Designing a minibinder for a PB1 domain-containing protein, one step at a time

The target is a PB1 domain-containing protein from Euteleostomi, and the binder is an 80-residue minibinder.

Target sequence: MSRHQRTPLKNEETMVEVKSKFEAEYRRFALKKNGAGGFEEFYQLLQTIHRIPGVDFWLGYADVHGDLLPINNDDNFHKALSSANPLLRIIIQKRVTILSTGGIMCHGRC

Starting design, the first baseline: PSLLEKFLRVLRNQDIYTDEELEEIRRYVESGKPSLSRVMINAFGYGYSGMSVDEMLAYLRKYDPNAFTREELEEILRSQ

A model of the two together, with the target as the first chain:
Amino acid sequence: MSRHQRTPLKNEETMVEVKSKFEAEYRRFALKKNGAGGFEEFYQLLQTIHRIPGVDFWLGYADVHGDLLPINNDDNFHKALSSANPLLRIIIQKRVTILSTGGIMCHGRC
Amino acid sequence: PSLLEKFLRVLRNQDIYTDEELEEIRRYVESGKPSLSRVMINAFGYGYSGMSVDEMLAYLRKYDPNAFTREELEEILRSQ
């Protein structure tokens, strides 16, 4: 079988496959490694994909050792992308939101 | 086997879910809060992937040759 035209041996591994978990709901999708944007764009993408607009959540990933590490800035977002082998395992946890002015009073008095 | 059992078998054969995760998914679907079709479509990335019904069927059968009939898959997609 000859693939002599333009078969470079180099591999363009520009995509990261993601398995994203929010509660018991899982989403599979792919991201471009060098075109994914930053943390804020990723955070908003997850809100869209999981259909949780306006939900405040903690975001993390499982590294190669199974340890859960945070994603909360561009640096650790890009480290998470670099760590995928080949699957990036994202965990989304809803924060307990007690708003500064009203939430705790409702929580305490309801 | 039920559609839920077929779904969980496909996920198990993908080998990216732990037994605990599979049981959590089972309980979630059995709670009645979500539709099974929505949970399946999201877990397989169907709505994000752009797959046709035939492509999705081939994808599922890669993990379980007896996973779903075409009719079952079409009904799942209609019910979302």

Both the structures and the verdicts on binding here are computed from models, and no experiment has yet tested them.

Problem: Step 1 concerns Tyr28, in the binder's second helix. The substitution is p.Tyr28Leu, which trades a large aromatic side chain with a hydroxyl for a smaller, purely greasy one. Does the position need what tyrosine offers?

Solution: The substitution is disfavored by the calculation, and the baseline stays as it is. In the baseline, Tyr28 rests against the target's Ala24 and Glu25 and also hydrogen-bonds to that Glu25. The model gives no trustworthy placement for Leu28, so its own contacts can't be read. A likely reason for the loss is that leucine's side chain can't form a hydrogen bond.

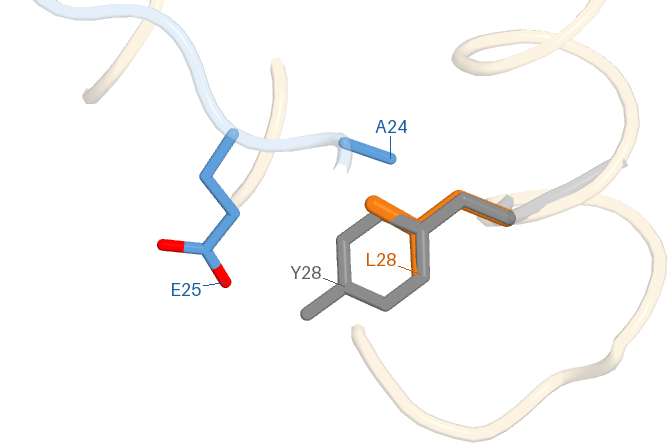
Close-up of p.Tyr28Leu laid onto the earlier design's pose, with the old side chain in gray, the new one in orange and the target's Ala24 and Glu25 in blue. The close-ups each come from a single predicted structure, whose polar contacts are dashed; only those that persist from model to model count as bonds in the text.

Problem: Step 2 makes three substitutions in the baseline: p.Ile16Leu in the loop before helix 2, and p.Glu24Lys and p.Tyr28Leu within that helix. Can the binder absorb a reshaped loop residue, a reversed charge and a lost hydroxyl together?

Solution: The set is disfavored by the calculation, so the baseline is kept. There, Ile16 uses its backbone to hydrogen-bond to the target's Lys19 and Arg89, while its side chain lies against Lys19, Arg28 and Leu87. Glu24 forms a salt bridge with the target's Lys21. The triple variant has no reliable modeled pose. Lysine at 24 would probably repel the target's Lys21, but p.Tyr28Leu is already disfavored alone, so the other two can't be judged.

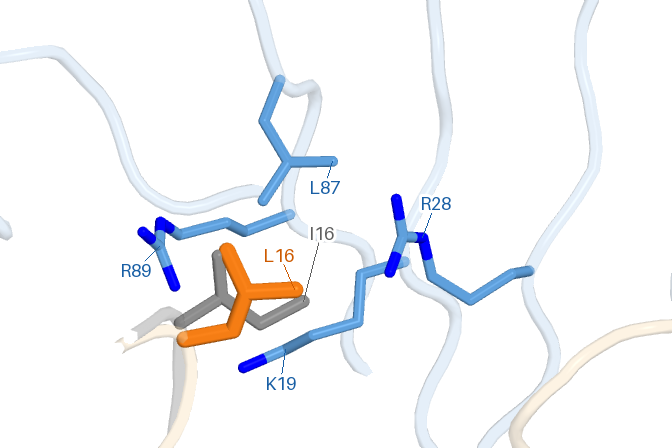
Close-up of p.Ile16Leu laid onto the earlier design's pose, with the target's Lys19, Arg28, Leu87 and Arg89.

Problem: Step 3 returns to Tyr28 with p.Tyr28Val. Valine is smaller than leucine and branches close to the backbone. Does a more compact greasy residue suit the spot?

Solution: This substitution is also disfavored by the calculation, and the baseline is unchanged. What is at stake is the same: tyrosine's packing on the target's Ala24 and Glu25, and its hydrogen bond to Glu25. The model is unsure where the valine variant sits. As with leucine, the plausible cause is a side chain that has no polar group to offer Glu25.

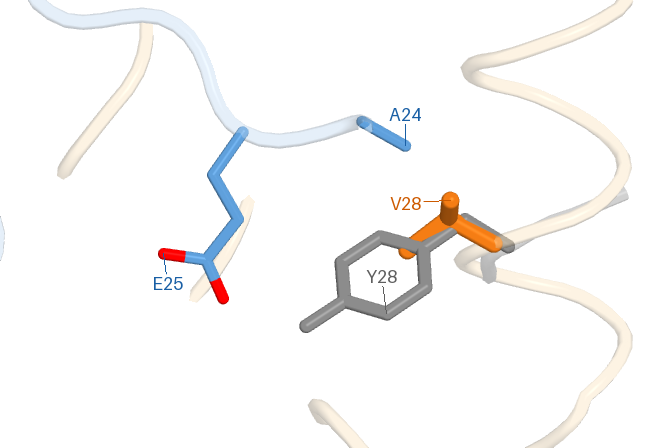
Close-up of p.Tyr28Val laid onto the earlier design's pose, with the target's Ala24 and Glu25.

Problem: Step 4 combines p.Ile25Gln and p.Tyr28Trp in helix 2 with p.Asn42Arg in helix 3. One greasy residue becomes polar, one aromatic replaces another, and a neutral residue gains a positive charge. Does the mixture help?

Solution: The combination is disfavored by the calculation, leaving the baseline in place. In it, Ile25 packs against the target's Tyr26, Tyr28 makes its usual contacts with Ala24 and Glu25, and Asn42 lies against the target's Arg27. No dependable pose emerges for the variant. Arginine at 42 may be repelled by the target's Arg27, though the three effects can't be separated.

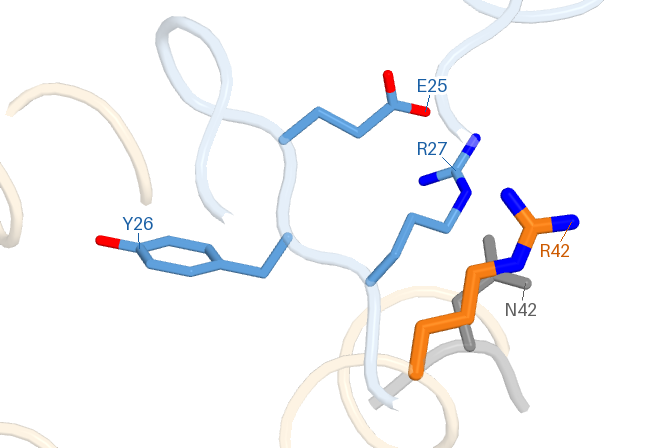
Close-up of p.Asn42Arg, with the target's Glu25, Tyr26 and Arg27.

Problem: Step 5 moves to Phe44, at the end of helix 3. The substitution, p.Phe44Leu, keeps the side chain greasy but removes its aromatic ring. Does the ring matter here?

Solution: The substitution is strongly favored by the calculation, and the design carrying Leu44 becomes the new baseline. The contacts don't explain so large a gain. Phe44 makes only marginal contact with the target's Arg28, and Leu44 does the same.

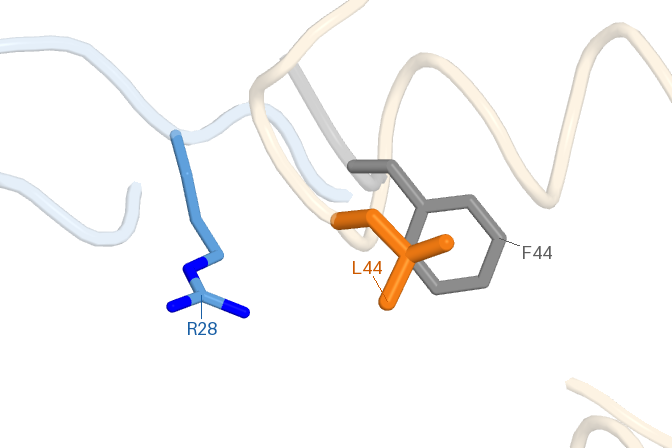
Close-up of p.Phe44Leu, with the target's Arg28.

Problem: Step 6 adds three substitutions to the Leu44 baseline: p.Gln14Phe in helix 1, p.Glu21Gln in helix 2 and p.Asn42Met in helix 3. Each gives up a charge or a polar group. Can the interface do without them?

Solution: The set is strongly disfavored by the calculation, and the baseline stands. In that baseline, Gln14 hydrogen-bonds to the target's Arg28, Glu21 pairs its charge with Lys19 and rests on Tyr26, and Asn42 both touches and hydrogen-bonds to Arg27. The variant's pose is too uncertain to interpret. Lost polar and charged partners for a basic surface are a reasonable suspicion, but no single substitution can be blamed.

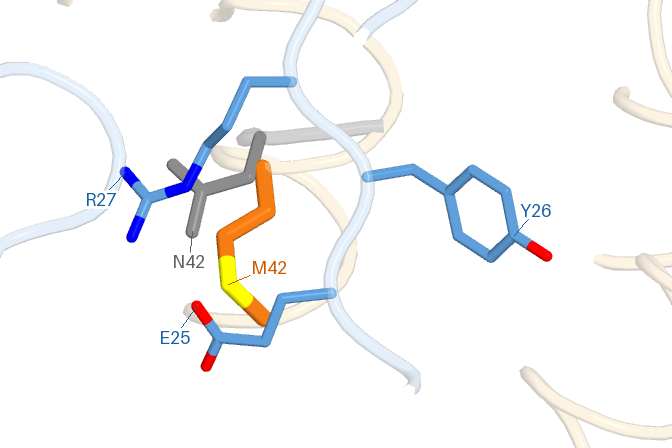
Close-up of p.Asn42Met laid onto the earlier design's pose, with the target's Glu25, Tyr26 and Arg27.

Problem: Step 7 tests position 42 alone with p.Asn42Ser. Serine is still polar, but shorter. Is a small polar group enough?

Solution: The substitution is disfavored by the calculation, so Asn42 remains. This time the model shows the new contacts clearly. Ser42 still lies against the target's Arg27 but loses the hydrogen bond to it. In exchange, its side chain hydrogen-bonds to the backbone of the target's Tyr26, and its own backbone pairs with that of Arg28. Serine's shorter reach may explain the lost bond to Arg27, yet the contacts as a whole don't fully account for the verdict.

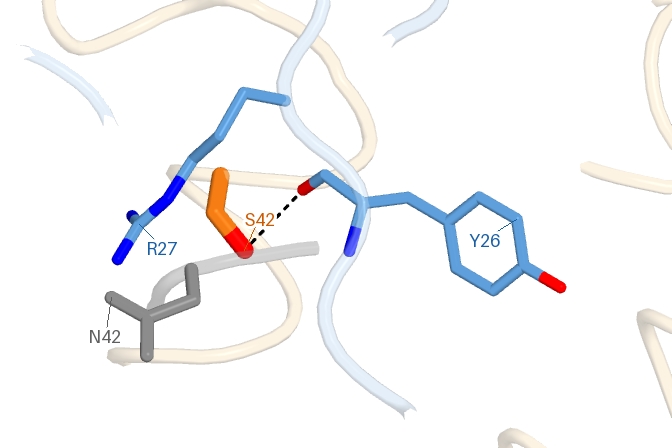
Close-up of p.Asn42Ser, with the target's Tyr26 and Arg27.

Problem: Step 8 pairs p.Glu21Asp in helix 2 with p.Leu44Tyr in helix 3. The first keeps the negative charge on a shorter side chain, and the second puts an aromatic ring back at position 44. Are both tolerated?

Solution: The pair is strongly disfavored by the calculation, and the baseline does not move. Glu21 has a salt bridge with the target's Lys19 and packs on Tyr26, while Leu44 hardly meets Arg28. The variant can't be placed with confidence. Aspartate may reach Lys19 less well, but tyrosine at 44 could equally be the culprit.

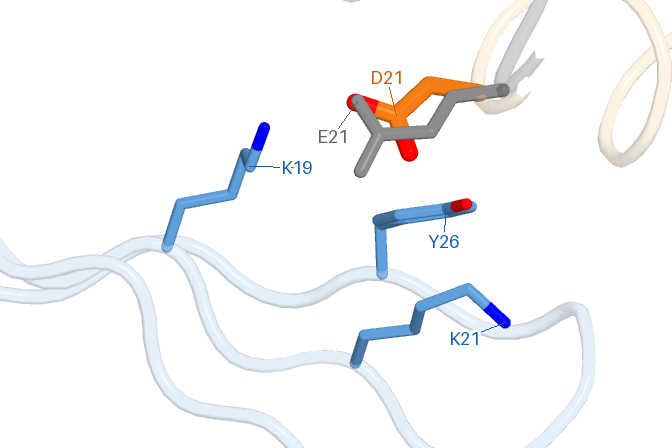
Close-up of p.Glu21Asp laid onto the earlier design's pose, with the target's Lys19, Lys21 and Tyr26.

Problem: Step 9 isolates a substitution already seen in company, p.Glu21Gln. Glutamine is nearly the same size as glutamate but carries no charge. Is shape enough at this position?

Solution: The substitution is strongly disfavored by the calculation, and Glu21 is retained. Since size barely changes, the probable reason is the missing negative charge, which in the baseline pairs with the target's Lys19. The modeled pose of the variant is unreliable, so the fate of the packing on Tyr26 is unknown. This one substitution is enough for a large predicted loss, which casts light on step 6 without clearing its two companions.

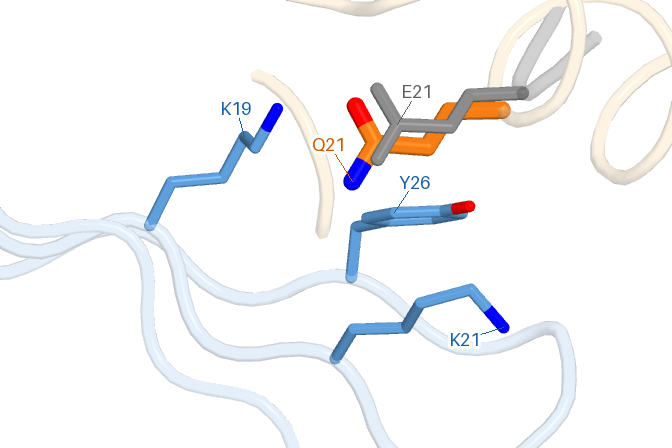
Close-up of p.Glu21Gln laid onto the earlier design's pose, with the target's Lys19, Lys21 and Tyr26.

Problem: Step 10 goes back to helix 2 with p.Tyr28Asp, replacing the aromatic residue with a small, negatively charged one. Can an acid serve where tyrosine sits?

Solution: The substitution is strongly disfavored by the calculation, and the baseline keeps Tyr28. The model now docks the binder differently. The contacts with the target's Ala24 and Glu25 are gone, and Asp28 merely grazes the target's Arg51. A negative charge is probably unwelcome next to Glu25, which is itself acidic.

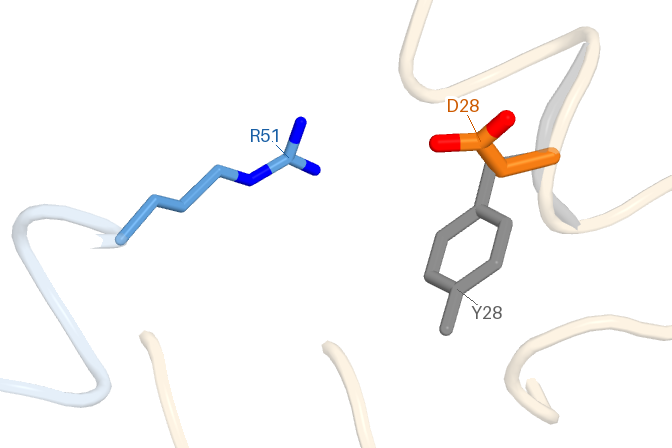
Close-up of p.Tyr28Asp, with the old binder laid onto the new pose and the target's Arg51.

Problem: Step 11 makes three substitutions: p.Tyr17Ile in the loop before helix 2, p.Leu44Ala at the end of helix 3, and p.Gly45Ala just after it. Do a greasy residue without a ring, a trimmed side chain and a slightly fuller glycine position work together?

Solution: The set is strongly disfavored by the calculation, and the baseline is retained. Tyr17 packs on the target's Lys19, Tyr26 and Arg28, while Leu44 and Gly45 only skim Arg28. The variant yields no pose worth reading. Tyr17 has the most contact to lose, and isoleucine lacks its aromatic ring, but the test can't divide the blame.

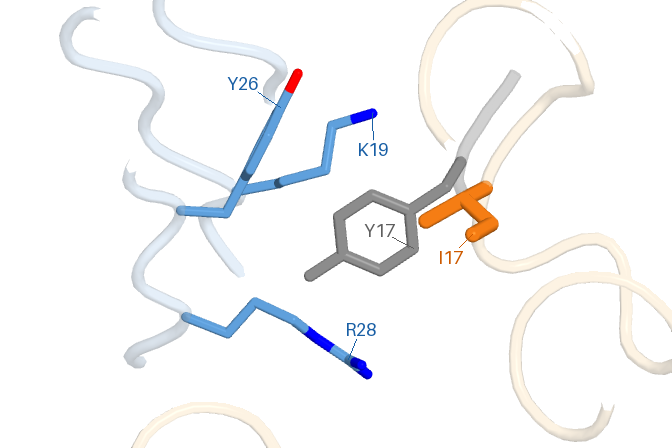
Close-up of p.Tyr17Ile laid onto the earlier design's pose, with the target's Lys19, Tyr26 and Arg28.

Problem: Step 12 changes Ile16, in the same loop, to a charged residue: p.Ile16Asp. Could an acid do better than a greasy residue beside the target's basic side chains?

Solution: The substitution is neither favored nor disfavored by the calculation, so the baseline is left alone. Asp16 gains a salt bridge with the target's Arg28 and a backbone hydrogen bond to Arg89, and it keeps the backbone bond to Lys19 and the packing on Leu87. Against that, the packing on Lys19 and Arg28 goes, as does Gln14's hydrogen bond to Arg28. The new charge pairing may roughly offset these losses.

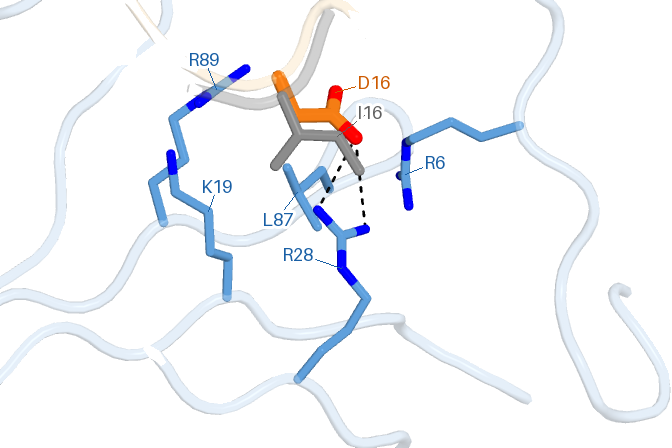
Close-up of p.Ile16Asp, with the target's Arg6, Lys19, Arg28, Leu87 and Arg89.

Problem: Step 13 pairs p.Tyr17Phe in the loop with p.Leu60Gln in helix 4. The first removes only a hydroxyl, and the second turns a greasy residue polar. What do they do together?

Solution: The pair is favored by the calculation and becomes the new baseline. Phe17 packs on the same target residues as Tyr17 did: Lys19, Tyr26 and Arg28. Position 60 has no lasting contact with the target before or after. The contacts therefore don't explain the gain, nor do they show which substitution brings it.

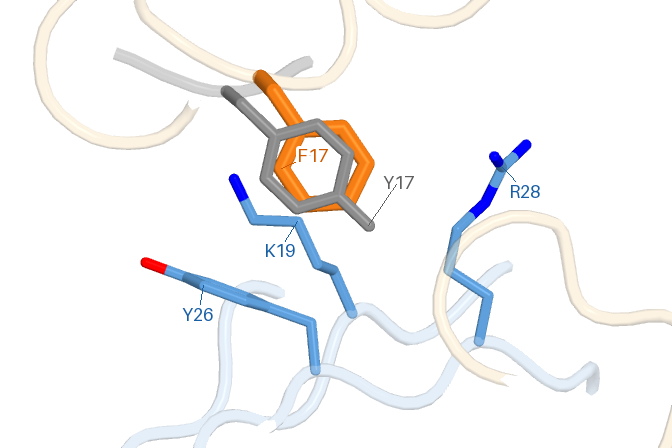
Close-up of p.Tyr17Phe, with the target's Lys19, Tyr26 and Arg28.

Problem: Step 14 combines p.Gln14Glu in helix 1 with p.Glu21Lys in helix 2. One position gains a negative charge, and the other swaps negative for positive. Does this rearrangement suit the target?

Solution: The pair is strongly disfavored by the calculation, and the baseline holds. In it, Gln14 hydrogen-bonds to the target's Arg28, and Glu21 pairs with Lys19 and packs on Tyr26. The variant's placement is not dependable. A lysine at 21 would probably repel the target's Lys19, although the contribution of Glu14 stays unknown.

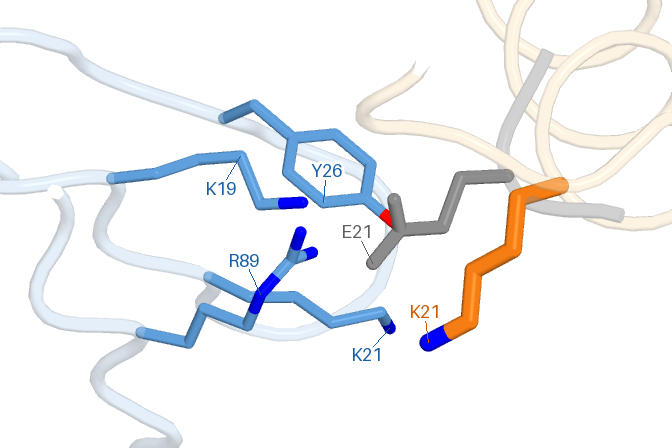
Close-up of p.Glu21Lys laid onto the earlier design's pose, with the target's Lys19, Lys21, Tyr26 and Arg89.

Problem: Step 15 makes three substitutions: p.Phe17Asp in the loop, p.Glu21Trp in helix 2 and p.Asn42Trp in helix 3. An aromatic residue becomes an acid, while an acid and an amide become large aromatics. Can these roles be moved around?

Solution: The set is strongly disfavored by the calculation, and the baseline survives. Phe17's packing on the target's Lys19, Tyr26 and Arg28, Glu21's salt bridge with Lys19 and Asn42's hydrogen bond to Arg27 are all put at risk. The model can't settle the variant's pose. Tryptophan has no negative charge to offer Lys19, which is one likely problem among possibly several.

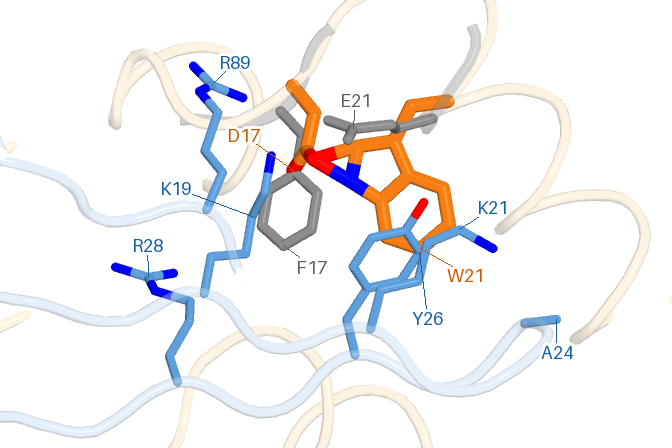
Close-up of p.Glu21Trp and p.Phe17Asp laid onto the earlier design's pose, with the target's Lys19, Lys21, Ala24, Tyr26, Arg28 and Arg89.

Problem: Step 16 rewrites three neighbors in the loop before helix 2: p.Asp15Gly, p.Ile16Leu and p.Phe17Tyr. The last restores the hydroxyl removed in step 13. How does the loop respond?

Solution: The set is favored by the calculation and becomes the new baseline. Position 15 has no steady contact with the target in either version. Leu16 keeps its backbone hydrogen bond to the target's Lys19 and its packing on Leu87, but loses the backbone bond to Arg89. Tyr17 packs on the same three residues as Phe17. Elsewhere, the backbone of Ala43 now pairs with that of the target's Tyr26. These mixed changes give no clear reason for the gain, and the three substitutions can't be ranked.

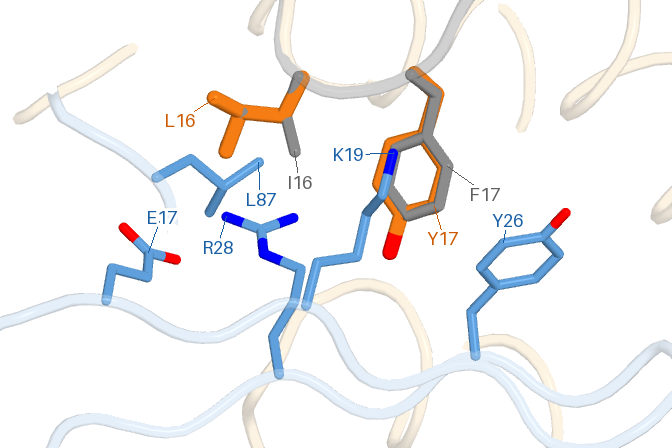
Close-up of p.Ile16Leu and p.Phe17Tyr, with the target's Glu17, Lys19, Tyr26, Arg28 and Leu87.

Problem: Step 17 joins p.Tyr17Asp in the loop with p.Gly45Trp just after helix 3. A ring disappears from one place, and a much larger one appears in another. Is that a fair trade?

Solution: The pair is strongly disfavored by the calculation, and the baseline is kept. Tyr17 packs on the target's Lys19, Tyr26 and Arg28, whereas Gly45 has only slight contact with Arg28. No convincing pose is found for the variant. Aspartate can't replace the aromatic surface of tyrosine, but tryptophan's bulk could be just as damaging.

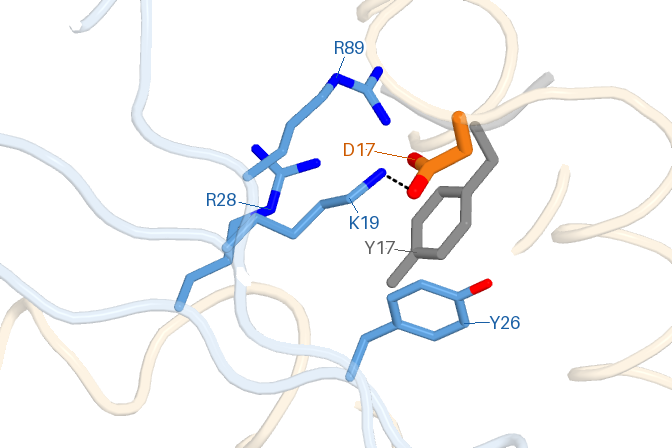
Close-up of p.Tyr17Asp, with the target's Lys19, Tyr26, Arg28 and Arg89.

Problem: Step 18 tries p.Gly45Trp alone. Glycine has no side chain, and tryptophan has the largest. Is there room for it, and something for it to hold?

Solution: The substitution is strongly disfavored by the calculation, so Gly45 stays. Trp45 still makes only marginal contact with the target's Arg28. Meanwhile the binder shifts in the model, and the backbone pairing between Ala43 and the target's Tyr26 is lost. The likely reason is sheer size. Trp45 alone is enough for a large predicted loss, so step 17 says little about Asp17.

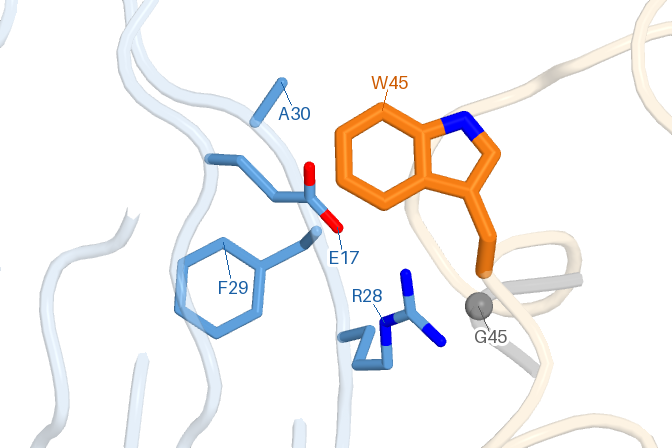
Close-up of p.Gly45Trp, with the target's Glu17, Arg28, Phe29 and Ala30.

Problem: Step 19 combines p.Glu21Asp and p.Glu24Gln in helix 2 with p.Tyr48Ser in the loop after helix 3. One acid is shortened, another loses its charge, and an aromatic residue becomes small. How much of this can the interface take?

Solution: The set is strongly disfavored by the calculation, and the baseline remains. In it, Glu21 has salt bridges with the target's Lys19 and Arg89, Glu24 has one with Lys21 and a hydrogen bond to Tyr26, and Tyr48 packs on Phe29, Leu45 and Ile49. The variant's pose can't be trusted. Weakened charge pairing is a plausible factor, but the shares of the three can't be told apart.

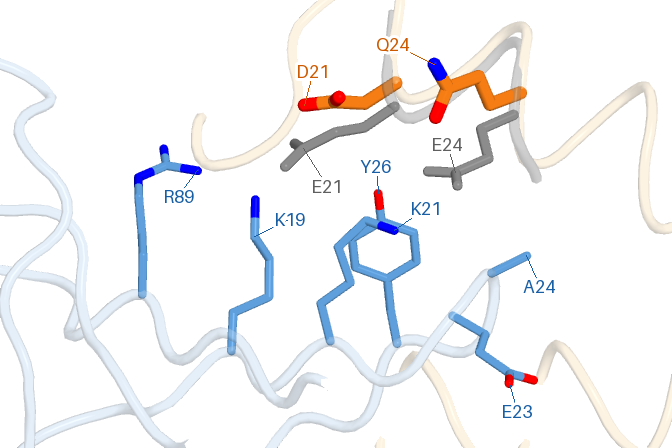
Close-up of p.Glu21Asp and p.Glu24Gln laid onto the earlier design's pose, with the target's Lys19, Lys21, Glu23, Ala24, Tyr26 and Arg89.

The best design overall is the baseline set in step 16. It differs from the start by p.Asp15Gly, p.Ile16Leu, p.Phe44Leu and p.Leu60Gln, and it is strongly favored over the start by the calculation.

Final design: PSLLEKFLRVLRNQGLYTDEELEEIRRYVESGKPSLSRVMINALGYGYSGMSVDEMLAYQRKYDPNAFTREELEEILRSQ

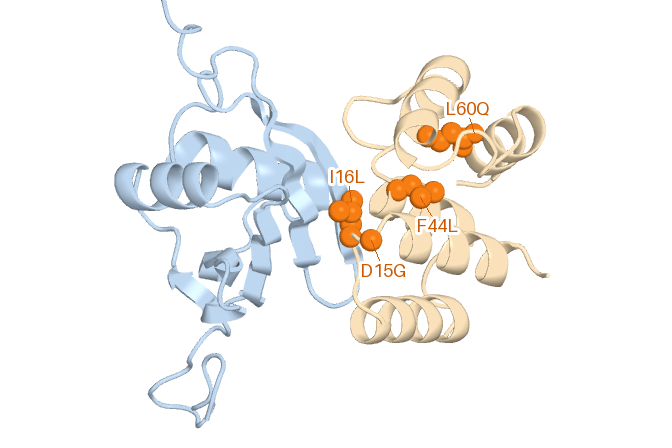
The whole final complex, with the target in pale blue, the binder in pale orange and the side chains that differ from the start shown as orange spheres.

What does this target want from a binder? The predictions favor acids facing its basic patch. Glu21, which meets the target's Lys19 and Arg89, has the clearest case: losing only its charge is strongly disfavored, and every set that alters it fares badly. Glu24 opposite Lys21 looks similar, but it is only ever changed in company.

Position 28 favors tyrosine, which can both pack and hydrogen-bond beside the target's Glu25. Leucine, valine and aspartate are each disfavored there alone. Position 42 favors asparagine against Arg27. Serine alone is disfavored, and larger replacements appear only in losing combinations.

In the loop, position 17 seems to suit an aromatic residue against Lys19, Tyr26 and Arg28. Tyrosine and phenylalanine each arrive in favored sets, so the hydroxyl's value is undecided. Position 16 is more forgiving: aspartate is neutral, and leucine belongs to one favored set and one disfavored set. Leucine at 44 is strongly favored over phenylalanine for reasons the contacts don't reveal, and glycine at 45 should not give way to tryptophan.

Ile25 and Tyr48 provide packing in the final model, and Gln14, Tyr59 and Tyr63 provide hydrogen bonds. They are sensible to keep, though none is tested alone. The predictions advise against removing the charge at 21, placing an acid beside Glu25, or adding bulk at 45.